Side-chain replacements in a minibinder against a Bacteroidota HIT family protein

Target sequence: MASIFSRIIAGEIPCYRVAETERAIAFLDIRPLTEGHTLVVPKAEVDSIFDLDSQDYQAVFDLVRAVAEAQKAVVPCTRIGLTVLGFEVPHAHVHVVPLRSEADLNFANPKLQLDSLELEGIAKRLRAAILVESL

Starting binder sequence: DNEEEFIRQAKAAIKKLKKFYKKKFPDGEQHVYFDLDNLKAWFVVYHGDSIYIYKFTFDEKTKKLRAKFRELN

Backbone model:
């Protein structure tokens, strides 16, 4: 069975795309902890991030850095937090989360209620910031 | 402009689908997506093992919304 992330990558299910490279994709979490909370996902369907081959592993973290730089430019935050969990979806992914405090990175927190146009607006600003930074 | 008319028509269609699926699948999880650069939108319902997807596009010549439906399991 293809994971939900593989279905997003295949274009079967939509997402709020932030960036896409040859080996990885970034899109907004639709149940975000903070504004701009983004998932970075390898296109290879591998359960554990630590089982990725070197090229996919490097591609994921290169994209993580690009996303984090865009988030700092676009959303109010003090720093960017990273976490890898993987309990909900058996497809490696890195949470890239804009933080104003340590308490913001707590999955027990209530998730932000953003509507679809708000999410699209955030994604557009992040996409624009990634393109500028990559040049 | 085309973006404003697209949003208006897509929101109207999605509003009808939300009401229909709230009645049909009261415990279903509903999501709405927009890609305004490409004049695309989606309404997605998760219920059981099934995913119901409505994709909306816009015919700029006729100023009409088009919809396609698929079900994934």
């Amino acid at each position: 069975m293809a994971s939900i992330f593989s279905r997003i990558i295949a274009g079967e299910i939509p997402c709020y795309r932030v960036a896409e490279t040859e080996r990885a994709i970034a899109f907004l979490d639709i149940r975000p902890l903070t504004e701009g909370h983004t998932l970075v996902v390898p296109k290879a369907e591998v359960d554990s991030i630590f089982d990725l081959d070197s090229q996919d592993y490097q591609a994921v973290f290169d994209l993580v850095r690009a996303v984090a730089e865009a988030q700092k430019a676009v959303v109010p935050c003090t720093r960017i937090g990273l976490t890898v969990l993987g309990f909900e979806v058996p497809h490696a992914h890195v949470h890239v989360v804009p933080l104003r405090s340590e308490a913001d990175l707590n999955f027990a927190n209530p998730k932000l209620q953003l509507d679809s146009l708000e999410l699209e607006g955030i994604a557009k600003r992040l996409r624009a910031a990634i393109l500028v930074e990559s040049l | 402009d085309n973006e404003e008319e697209f949003i208006r028509q897509a929101k109207a269609a999605i509003k009808k689908l939300k009401k229909f699926y709230k009645k049909k699948f009261p415990d279903g999880e509903q999501h709405v997506y927009f890609d305004l650069d490409n004049l695309k939108a989606w309404f997605v319902v998760y219920h059981g093992d099934s995913i119901y997807i409505y994709k909306f596009t816009f015919d700029e010549k006729t100023k009409k919304l088009r919809a396609k439906f698929r079900e994934l399991n």

The site on this HIT family protein has two main parts. One is a loop stretch from Glu12 to Arg17, with Ile4, Arg7, Ile30 and Arg31 nearby. The other is a helix bearing Ser116, Leu117, Glu120, Lys124 and Arg127. The 73-residue binder lays its first strand across both, and the following loop meets the helix. All structures and changes in binding described here are computed, and none is measured.

Each mutant is built on and compared with the reference, meaning the best design so far. Replacements are always in the binder, and target residues are marked as such.

1. When Gln9→Met and Arg66→Ser are introduced into the starting design, predicted binding improves. Position 9 is in the first helix and position 66 in the fourth strand, and neither makes steady contact with the target before or after. The contacts therefore don't explain the gain. Both replacements enter the reference.

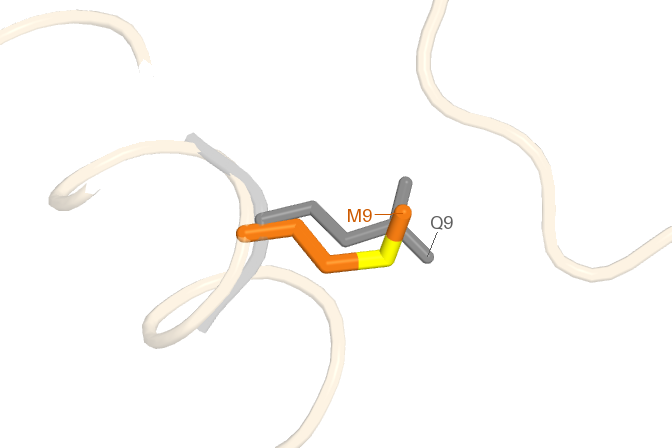
Gln9→Met, with no target residue near enough to draw; close-ups show the old side chain in gray, the new one in orange and target residues in blue. Each close-up shows one of several predicted models, with close polar atoms joined by dashes; only those that persist from model to model count as bonds in the text.

2. Against the target, the Phe34→Gln, Leu72→Phe form is predicted to perform worse than the reference. Phe34, in the first strand, lies against target Ser116, Leu117 and Glu120, whereas glutamine only grazes Glu120. Binder Leu36 also loses its hold on that helix. Phe72 adds contact with target Ile13, but this plausibly cannot offset the loss of a broad nonpolar surface at 34. The reference stays.

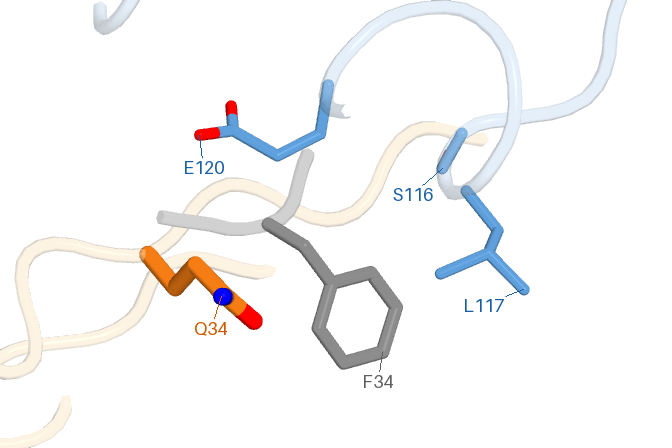
Phe34→Gln beside target Ser116, Leu117 and Glu120.

3. If His31→Asn, Val32→Thr and Tyr54→Asn are made, the binder is expected to bind better. In the first strand, Asn31 touches target Ile30 less than histidine does. Thr32, similar in shape to valine, keeps the backbone hydrogen bond to target Tyr16 and the contact with target Ser116. Position 54 stays off the interface. A new salt bridge from binder Glu3 to target Lys124 may help, though no single replacement can be credited. All three are carried forward.

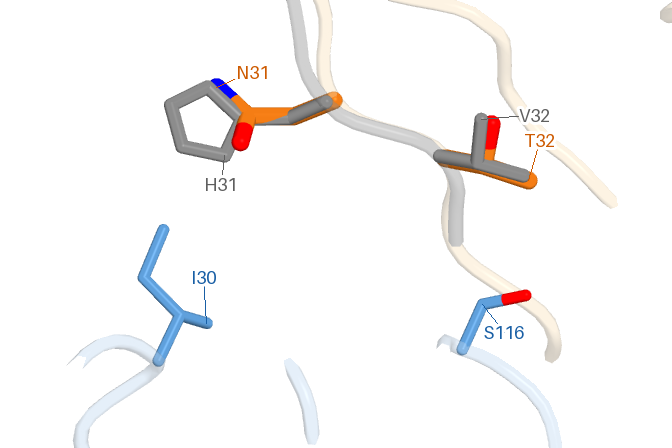
Val32→Thr and His31→Asn, with target Ile30 and Ser116.

4. The prediction for Thr32→Met with Leu36→Glu is strongly affinity-reducing. Met32 still makes the backbone bond to target Tyr16 and adds one to Ser116. In the loop, however, Glu36 touches target Leu117 but gives up leucine's packing and backbone hydrogen bond with target Glu120. Salt bridges from binder Glu3 and Asp37 also go. Repulsion between the two glutamates is a reasonable suspect, and the mutant is dropped.

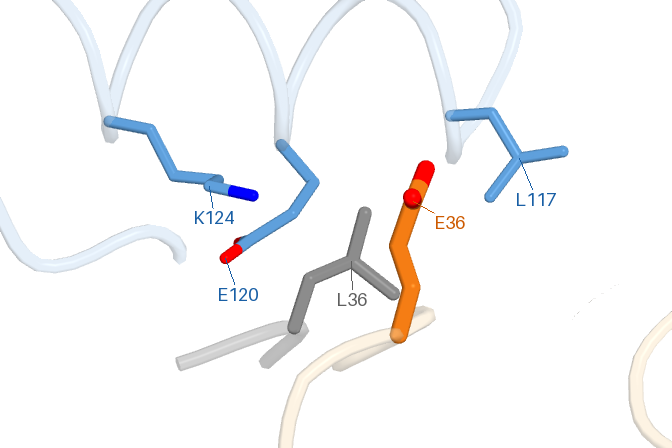
Leu36→Glu with target Leu117, Glu120 and Lys124.

5. For the Tyr33→Arg, Val44→Leu, Tyr46→Thr variant, predicted affinity falls sharply. Tyr33 in the first strand covers target Pro14, Cys15 and Tyr16, while arginine trades the Cys15 contact for target Ile30. In the second strand, Leu44 still meets target Pro14, but Thr46 loses target Ile4. A flexible, charged chain may cover this largely nonpolar patch less well than a ring, although the three effects can't be separated. None is kept.

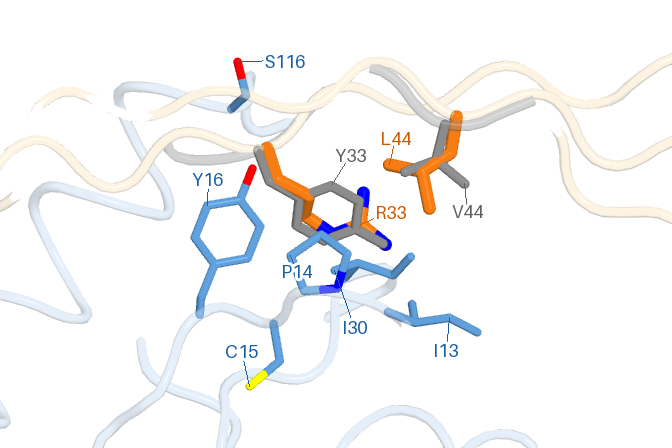
Tyr33→Arg and Val44→Leu, with target residues including Pro14, Cys15, Tyr16 and Ile30.

6. When Val44→Ala and Leu72→Arg go into the reference, modelled binding declines. Alanine is too short to keep valine's contact with target Pro14, which probably leaves a gap. Arg72, in the fourth strand, rests against target Glu12 as leucine does, with no salt bridge to show for its charge. The reference is unchanged.

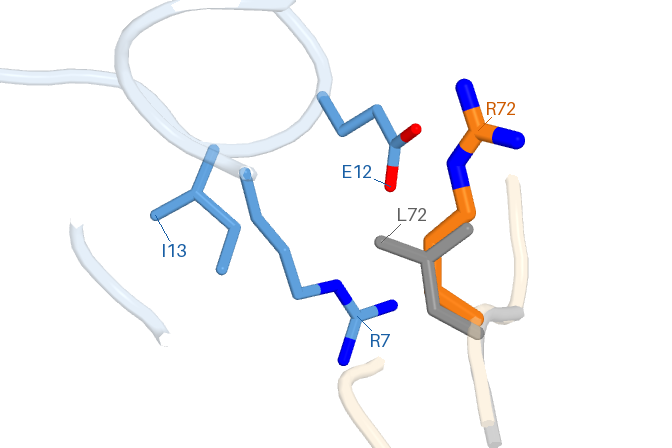
Leu72→Arg with target Arg7, Glu12 and Ile13.

7. The Glu3→Trp, Asp35→Asn, Asn73→Tyr form does worse than the reference in the prediction. Asn35 removes a negative charge close to target Glu120, which looks helpful on paper, but it only brushes that residue and target Arg127. Tyr73 keeps the backbone hydrogen bond to target Arg7. The clearest loss is in the first helix, where Trp3 gives up the salt bridge to target Lys124 and finds no steady partner. These replacements are set aside.

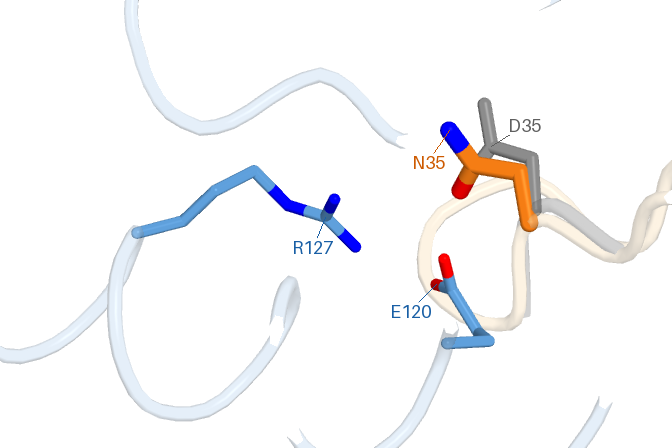
Asp35→Asn with target Glu120 and Arg127.

8. If Ile53→Gln and Leu72→Val are made, the binder is expected to bind worse. Ile53, in the third strand, lightly touches target Glu12 and Ile13, and glutamine instead hydrogen-bonds to the Glu12 backbone. The shorter Val72 keeps only marginal contact with target Arg7 and Glu12. The new bond may not repay the lost packing and the cost of drawing an amide out of water. Neither is retained.

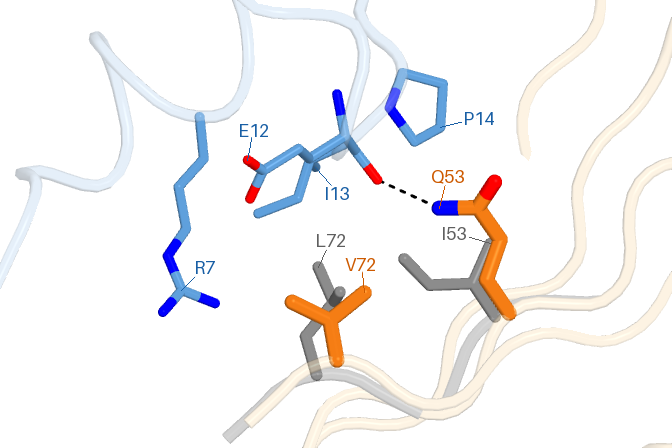
Ile53→Gln and Leu72→Val, with target Arg7, Glu12, Ile13 and Pro14.

9. Tyr46→Asn with Leu72→Ile is predicted to be roughly affinity-neutral. Asn46 loses the contact with target Ile4, while Ile72 shifts from target Glu12 to Arg7 and Ile13. Either the changes offset each other or both are minor. This suggests that losing Tyr46 is not the main trouble in mutant 5. The reference stands.

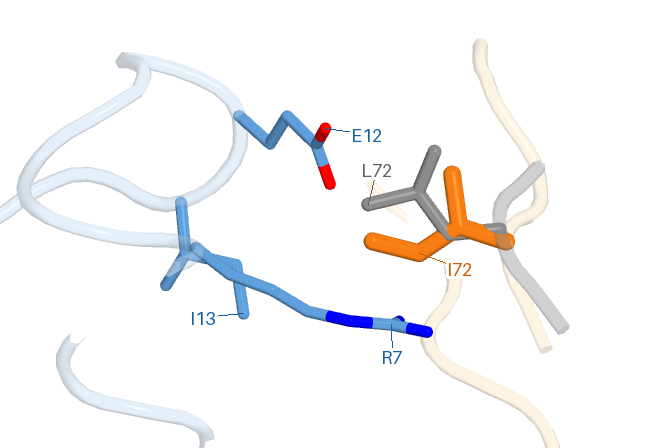
Leu72→Ile with target Arg7, Glu12 and Ile13.

10. For the Leu36→Asn, Tyr46→Trp variant, computed affinity falls. Trp46 keeps target Ile4 and adds Ile13. Asn36, though, only skims target Leu117 and Glu120 and loses the backbone hydrogen bond. The salt bridges from binder Glu3 and Asp37 to target Lys124 and Arg127, respectively, disappear as in mutant 4. Asparagine is uncharged, so repulsion alone would not explain both results, and leucine's nonpolar fit probably matters. The pair is discarded.

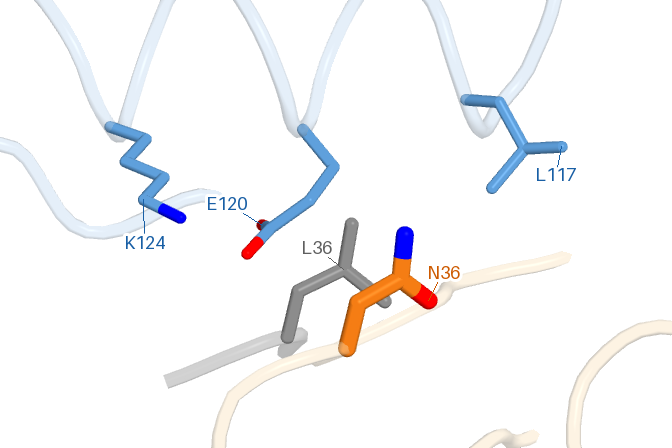
Leu36→Asn with target Leu117, Glu120 and Lys124.

11. When Leu36→Tyr and Arg70→His are introduced, predicted binding declines steeply. In the reference, Leu36 sits against target Glu120, and Arg70 in the fourth strand just reaches target Glu12. The mutant cannot be placed on the target with confidence, so its contacts can't be interpreted. The larger ring at 36 may fit poorly, but that is a guess. The reference stays.

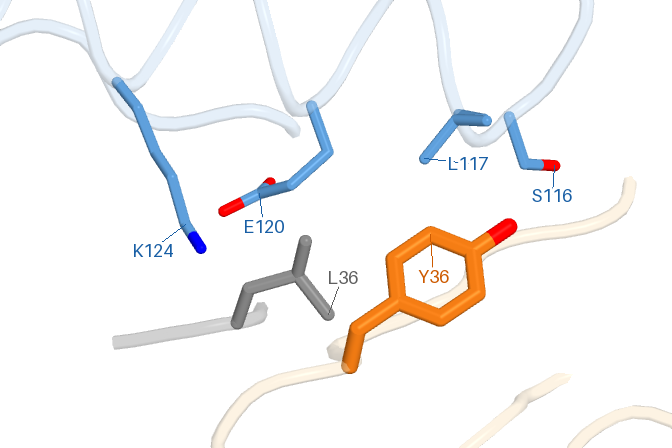
Leu36→Tyr with target Ser116, Leu117, Glu120 and Lys124.

12. Against the target, the Lys11→Gln, Asn38→Glu form is predicted to outperform the reference. Position 11, in the first helix, is in faint contact with target Leu117 either way, and loop position 38 has no steady partner. Binder Ile51 picks up target Ile13, but it also does so in several losing mutants. A more negative binder might suit target Lys124 and Arg127, though the contacts don't establish that. Both replacements join the reference.

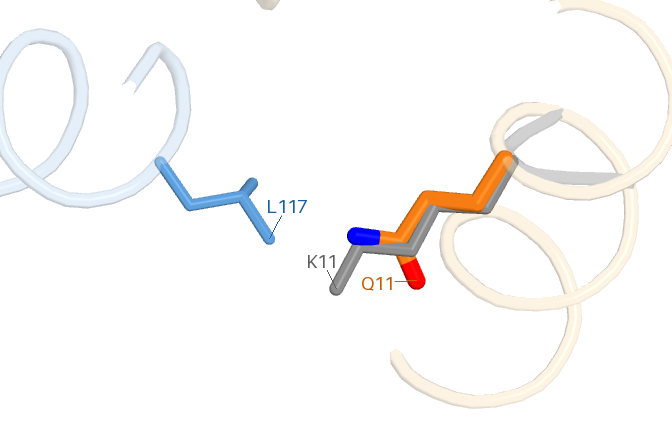
Lys11→Gln with target Leu117.

13. If Asn31→Met and Asp37→Glu are made, binding is expected to be worse. Met31 makes fuller contact with target Ile30. In the loop, Asp37 rests against target Lys124 and forms salt bridges to both it and target Arg127, whereas Glu37 keeps only the Arg127 bridge. Binder Glu3 also loses its bridge. Since the charge is unchanged, the extra methylene may be misplacing the carboxylate. Neither replacement is kept.

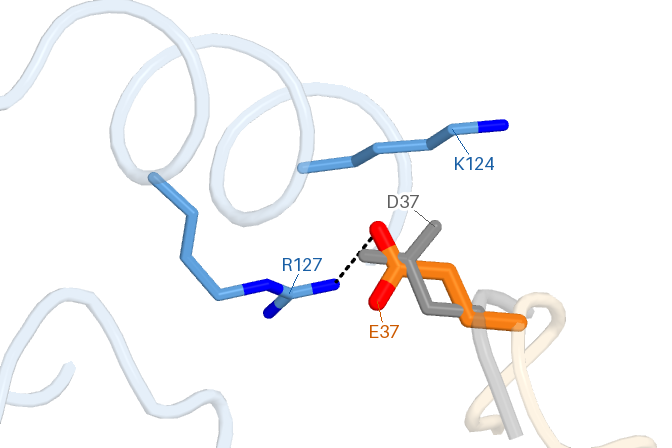
Asp37→Glu with target Lys124 and Arg127.

14. The computed effect of Lys16→Tyr with Asn73→Arg is roughly affinity-neutral. Binder position 16, in the first helix, stays away from the target. At the binder's C-terminus, Arg73 keeps the hydrogen bond to target Arg7, as asparagine and tyrosine do. That bond involves backbone, which probably explains its indifference to the side chain. The reference is unchanged.

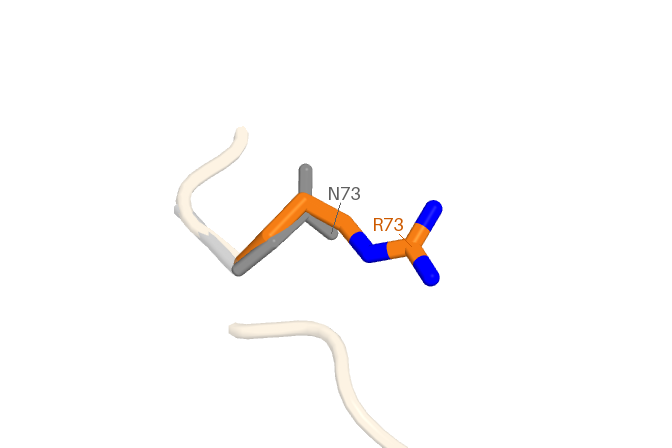
Asn73→Arg, with no target residue close enough to be drawn.

15. For the Gln11→Glu, Phe34→Glu variant, predicted affinity drops a long way. Glu11 loses its faint contact with target Leu117. Glu34 hydrogen-bonds to target Ser116 and still meets Leu117, but no longer packs against target Glu120. Binder Ile7 loses target Leu117, Leu36 loses its backbone bond, and Glu3 loses its salt bridge. As in mutant 2, a polar group seems a poor substitute for the ring, and here it also brings like charge toward Glu120. The mutant is dropped.

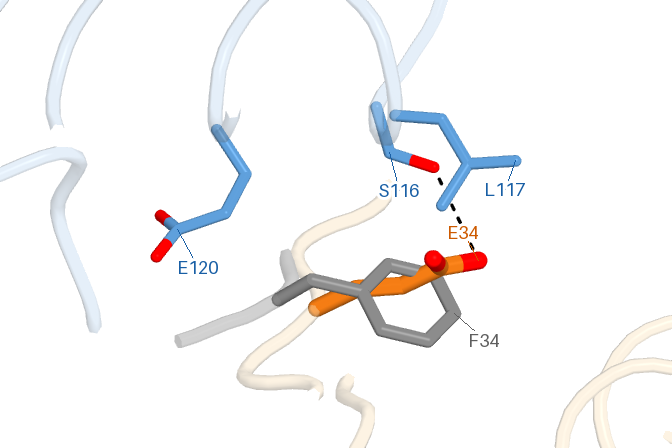
Phe34→Glu with target Ser116, Leu117 and Glu120.

16. When Leu36→Tyr is introduced with Arg70→Asn, modelled binding declines greatly. Tyr36 lies against target Leu117 and Glu120 and hydrogen-bonds to the Leu117 backbone, but the backbone bond to Glu120 is gone. So are the bridges from binder Glu3 to target Lys124 and from binder Asp37 to target Arg127. Asn70 loses a marginal contact with target Glu12. The ring probably displaces the loop, although both Tyr36 mutants also lack Arg70. The reference stands.

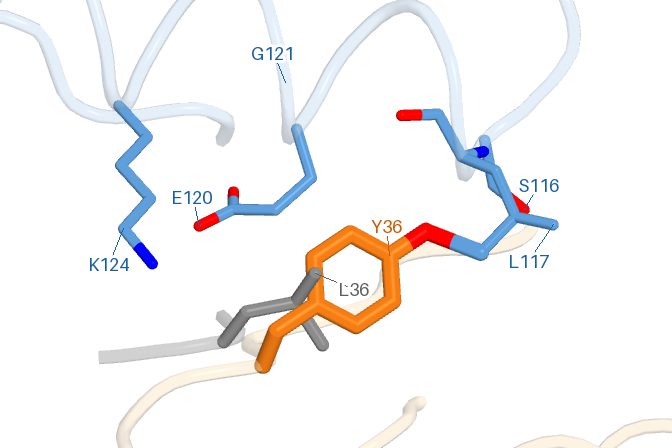
Leu36→Tyr with target Ser116, Leu117, Glu120, Gly121 and Lys124.

17. The Tyr46→Lys, Ser50→Thr, Ile53→Val form performs about on a par with the reference in the prediction. Lys46 loses target Ile4, position 50 in the third strand remains out of contact, and Val53 keeps only a light touch on target Glu12. Together with mutant 9, this suggests that the Ile4 contact contributes little. With no gain, the replacements are not adopted.

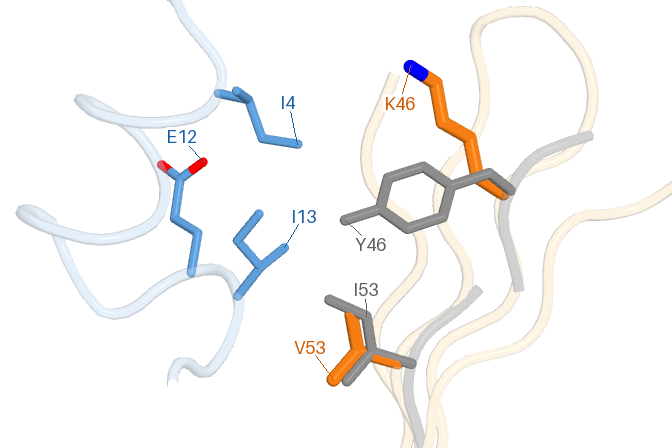
Ile53→Val and Tyr46→Lys, with target Ile4, Glu12 and Ile13.

18. If Asp37→Gln and Val44→Pro are made, the binder is expected to bind far worse. Neutral Gln37 forms neither of aspartate's salt bridges and only grazes target Arg127. Pro44 loses target Pro14 and, lacking a backbone NH, may also disturb the second strand. Either could account for the drop, and neither is kept.

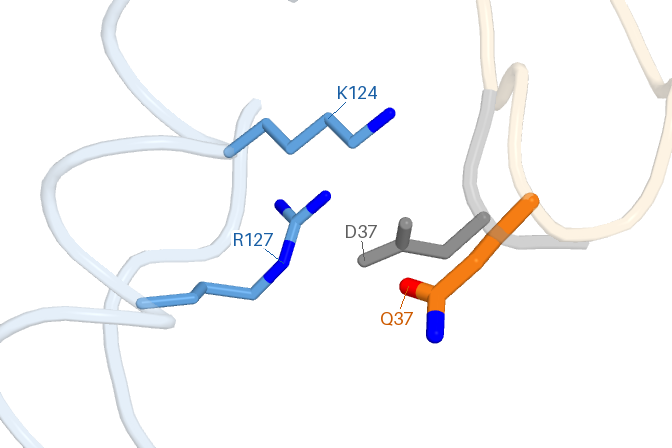
Asp37→Gln with target Lys124 and Arg127.

19. Gln11→Ile with Phe34→Asp is predicted to be strongly affinity-reducing. No reliable binding arrangement emerges, so there are no new contacts to compare. The reference has Gln11 just touching target Leu117 and Phe34 spread over target Ser116, Leu117 and Glu120. A short acid replacing that ring is the likelier cause, in line with mutants 2 and 15. The reference stays.

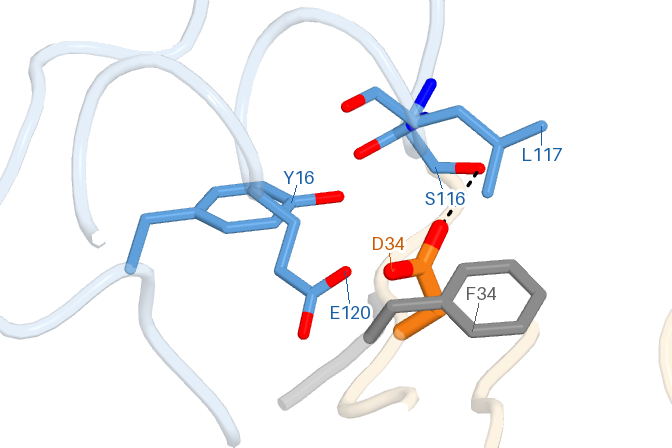
Phe34→Asp with target Tyr16, Ser116, Leu117 and Glu120.

The best design overall is mutant 12, which carries Gln9→Met, Lys11→Gln, His31→Asn, Val32→Thr, Asn38→Glu, Tyr54→Asn and Arg66→Ser. Its interface is modelled with confidence, and it is predicted to bind far better than the starting design.

Final binder sequence: DNEEEFIRMAQAAIKKLKKFYKKKFPDGEQNTYFDLDELKAWFVVYHGDSIYINKFTFDEKTKKLSAKFRELN

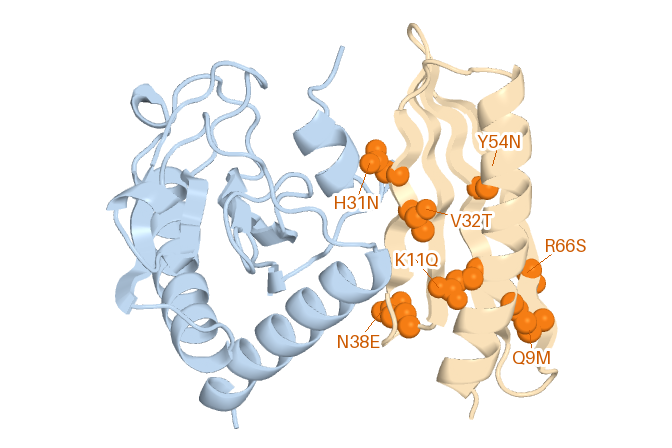
The final complex, with the target in pale blue, the binder in pale orange and side chains that differ from the start as orange spheres.

So what does this target want? Along its helix, the predictions favor an aromatic ring at binder position 34, a leucine-sized nonpolar side chain at 36 and a short acid at 37. Phe34 and Leu36 cover target Leu117 and Glu120, with Leu36 also making a backbone bond, while Asp37 pairs with target Lys124 and Arg127. Binder Glu3 adds another bridge to Lys124.

On the target's loop, the predictions favor keeping the backbone bond from binder Thr32 to target Tyr16, and nonpolar cover for target Pro14 from binder Tyr33, Trp42 and Val44. Leucine or isoleucine appears suitable at binder position 72, while 46 and 73 look tolerant. Binder Trp42 is untested, as is Glu29, which pairs with target Arg31.

The predictions argue against polar or acidic side chains at 34 and 36, tyrosine at 36, lengthening or neutralizing Asp37, and alanine or proline at 44. Every mutant combines replacements, so these assignments remain inferences. The predicted gains all come from changes at the rim or away from the interface that leave the central side chains in place.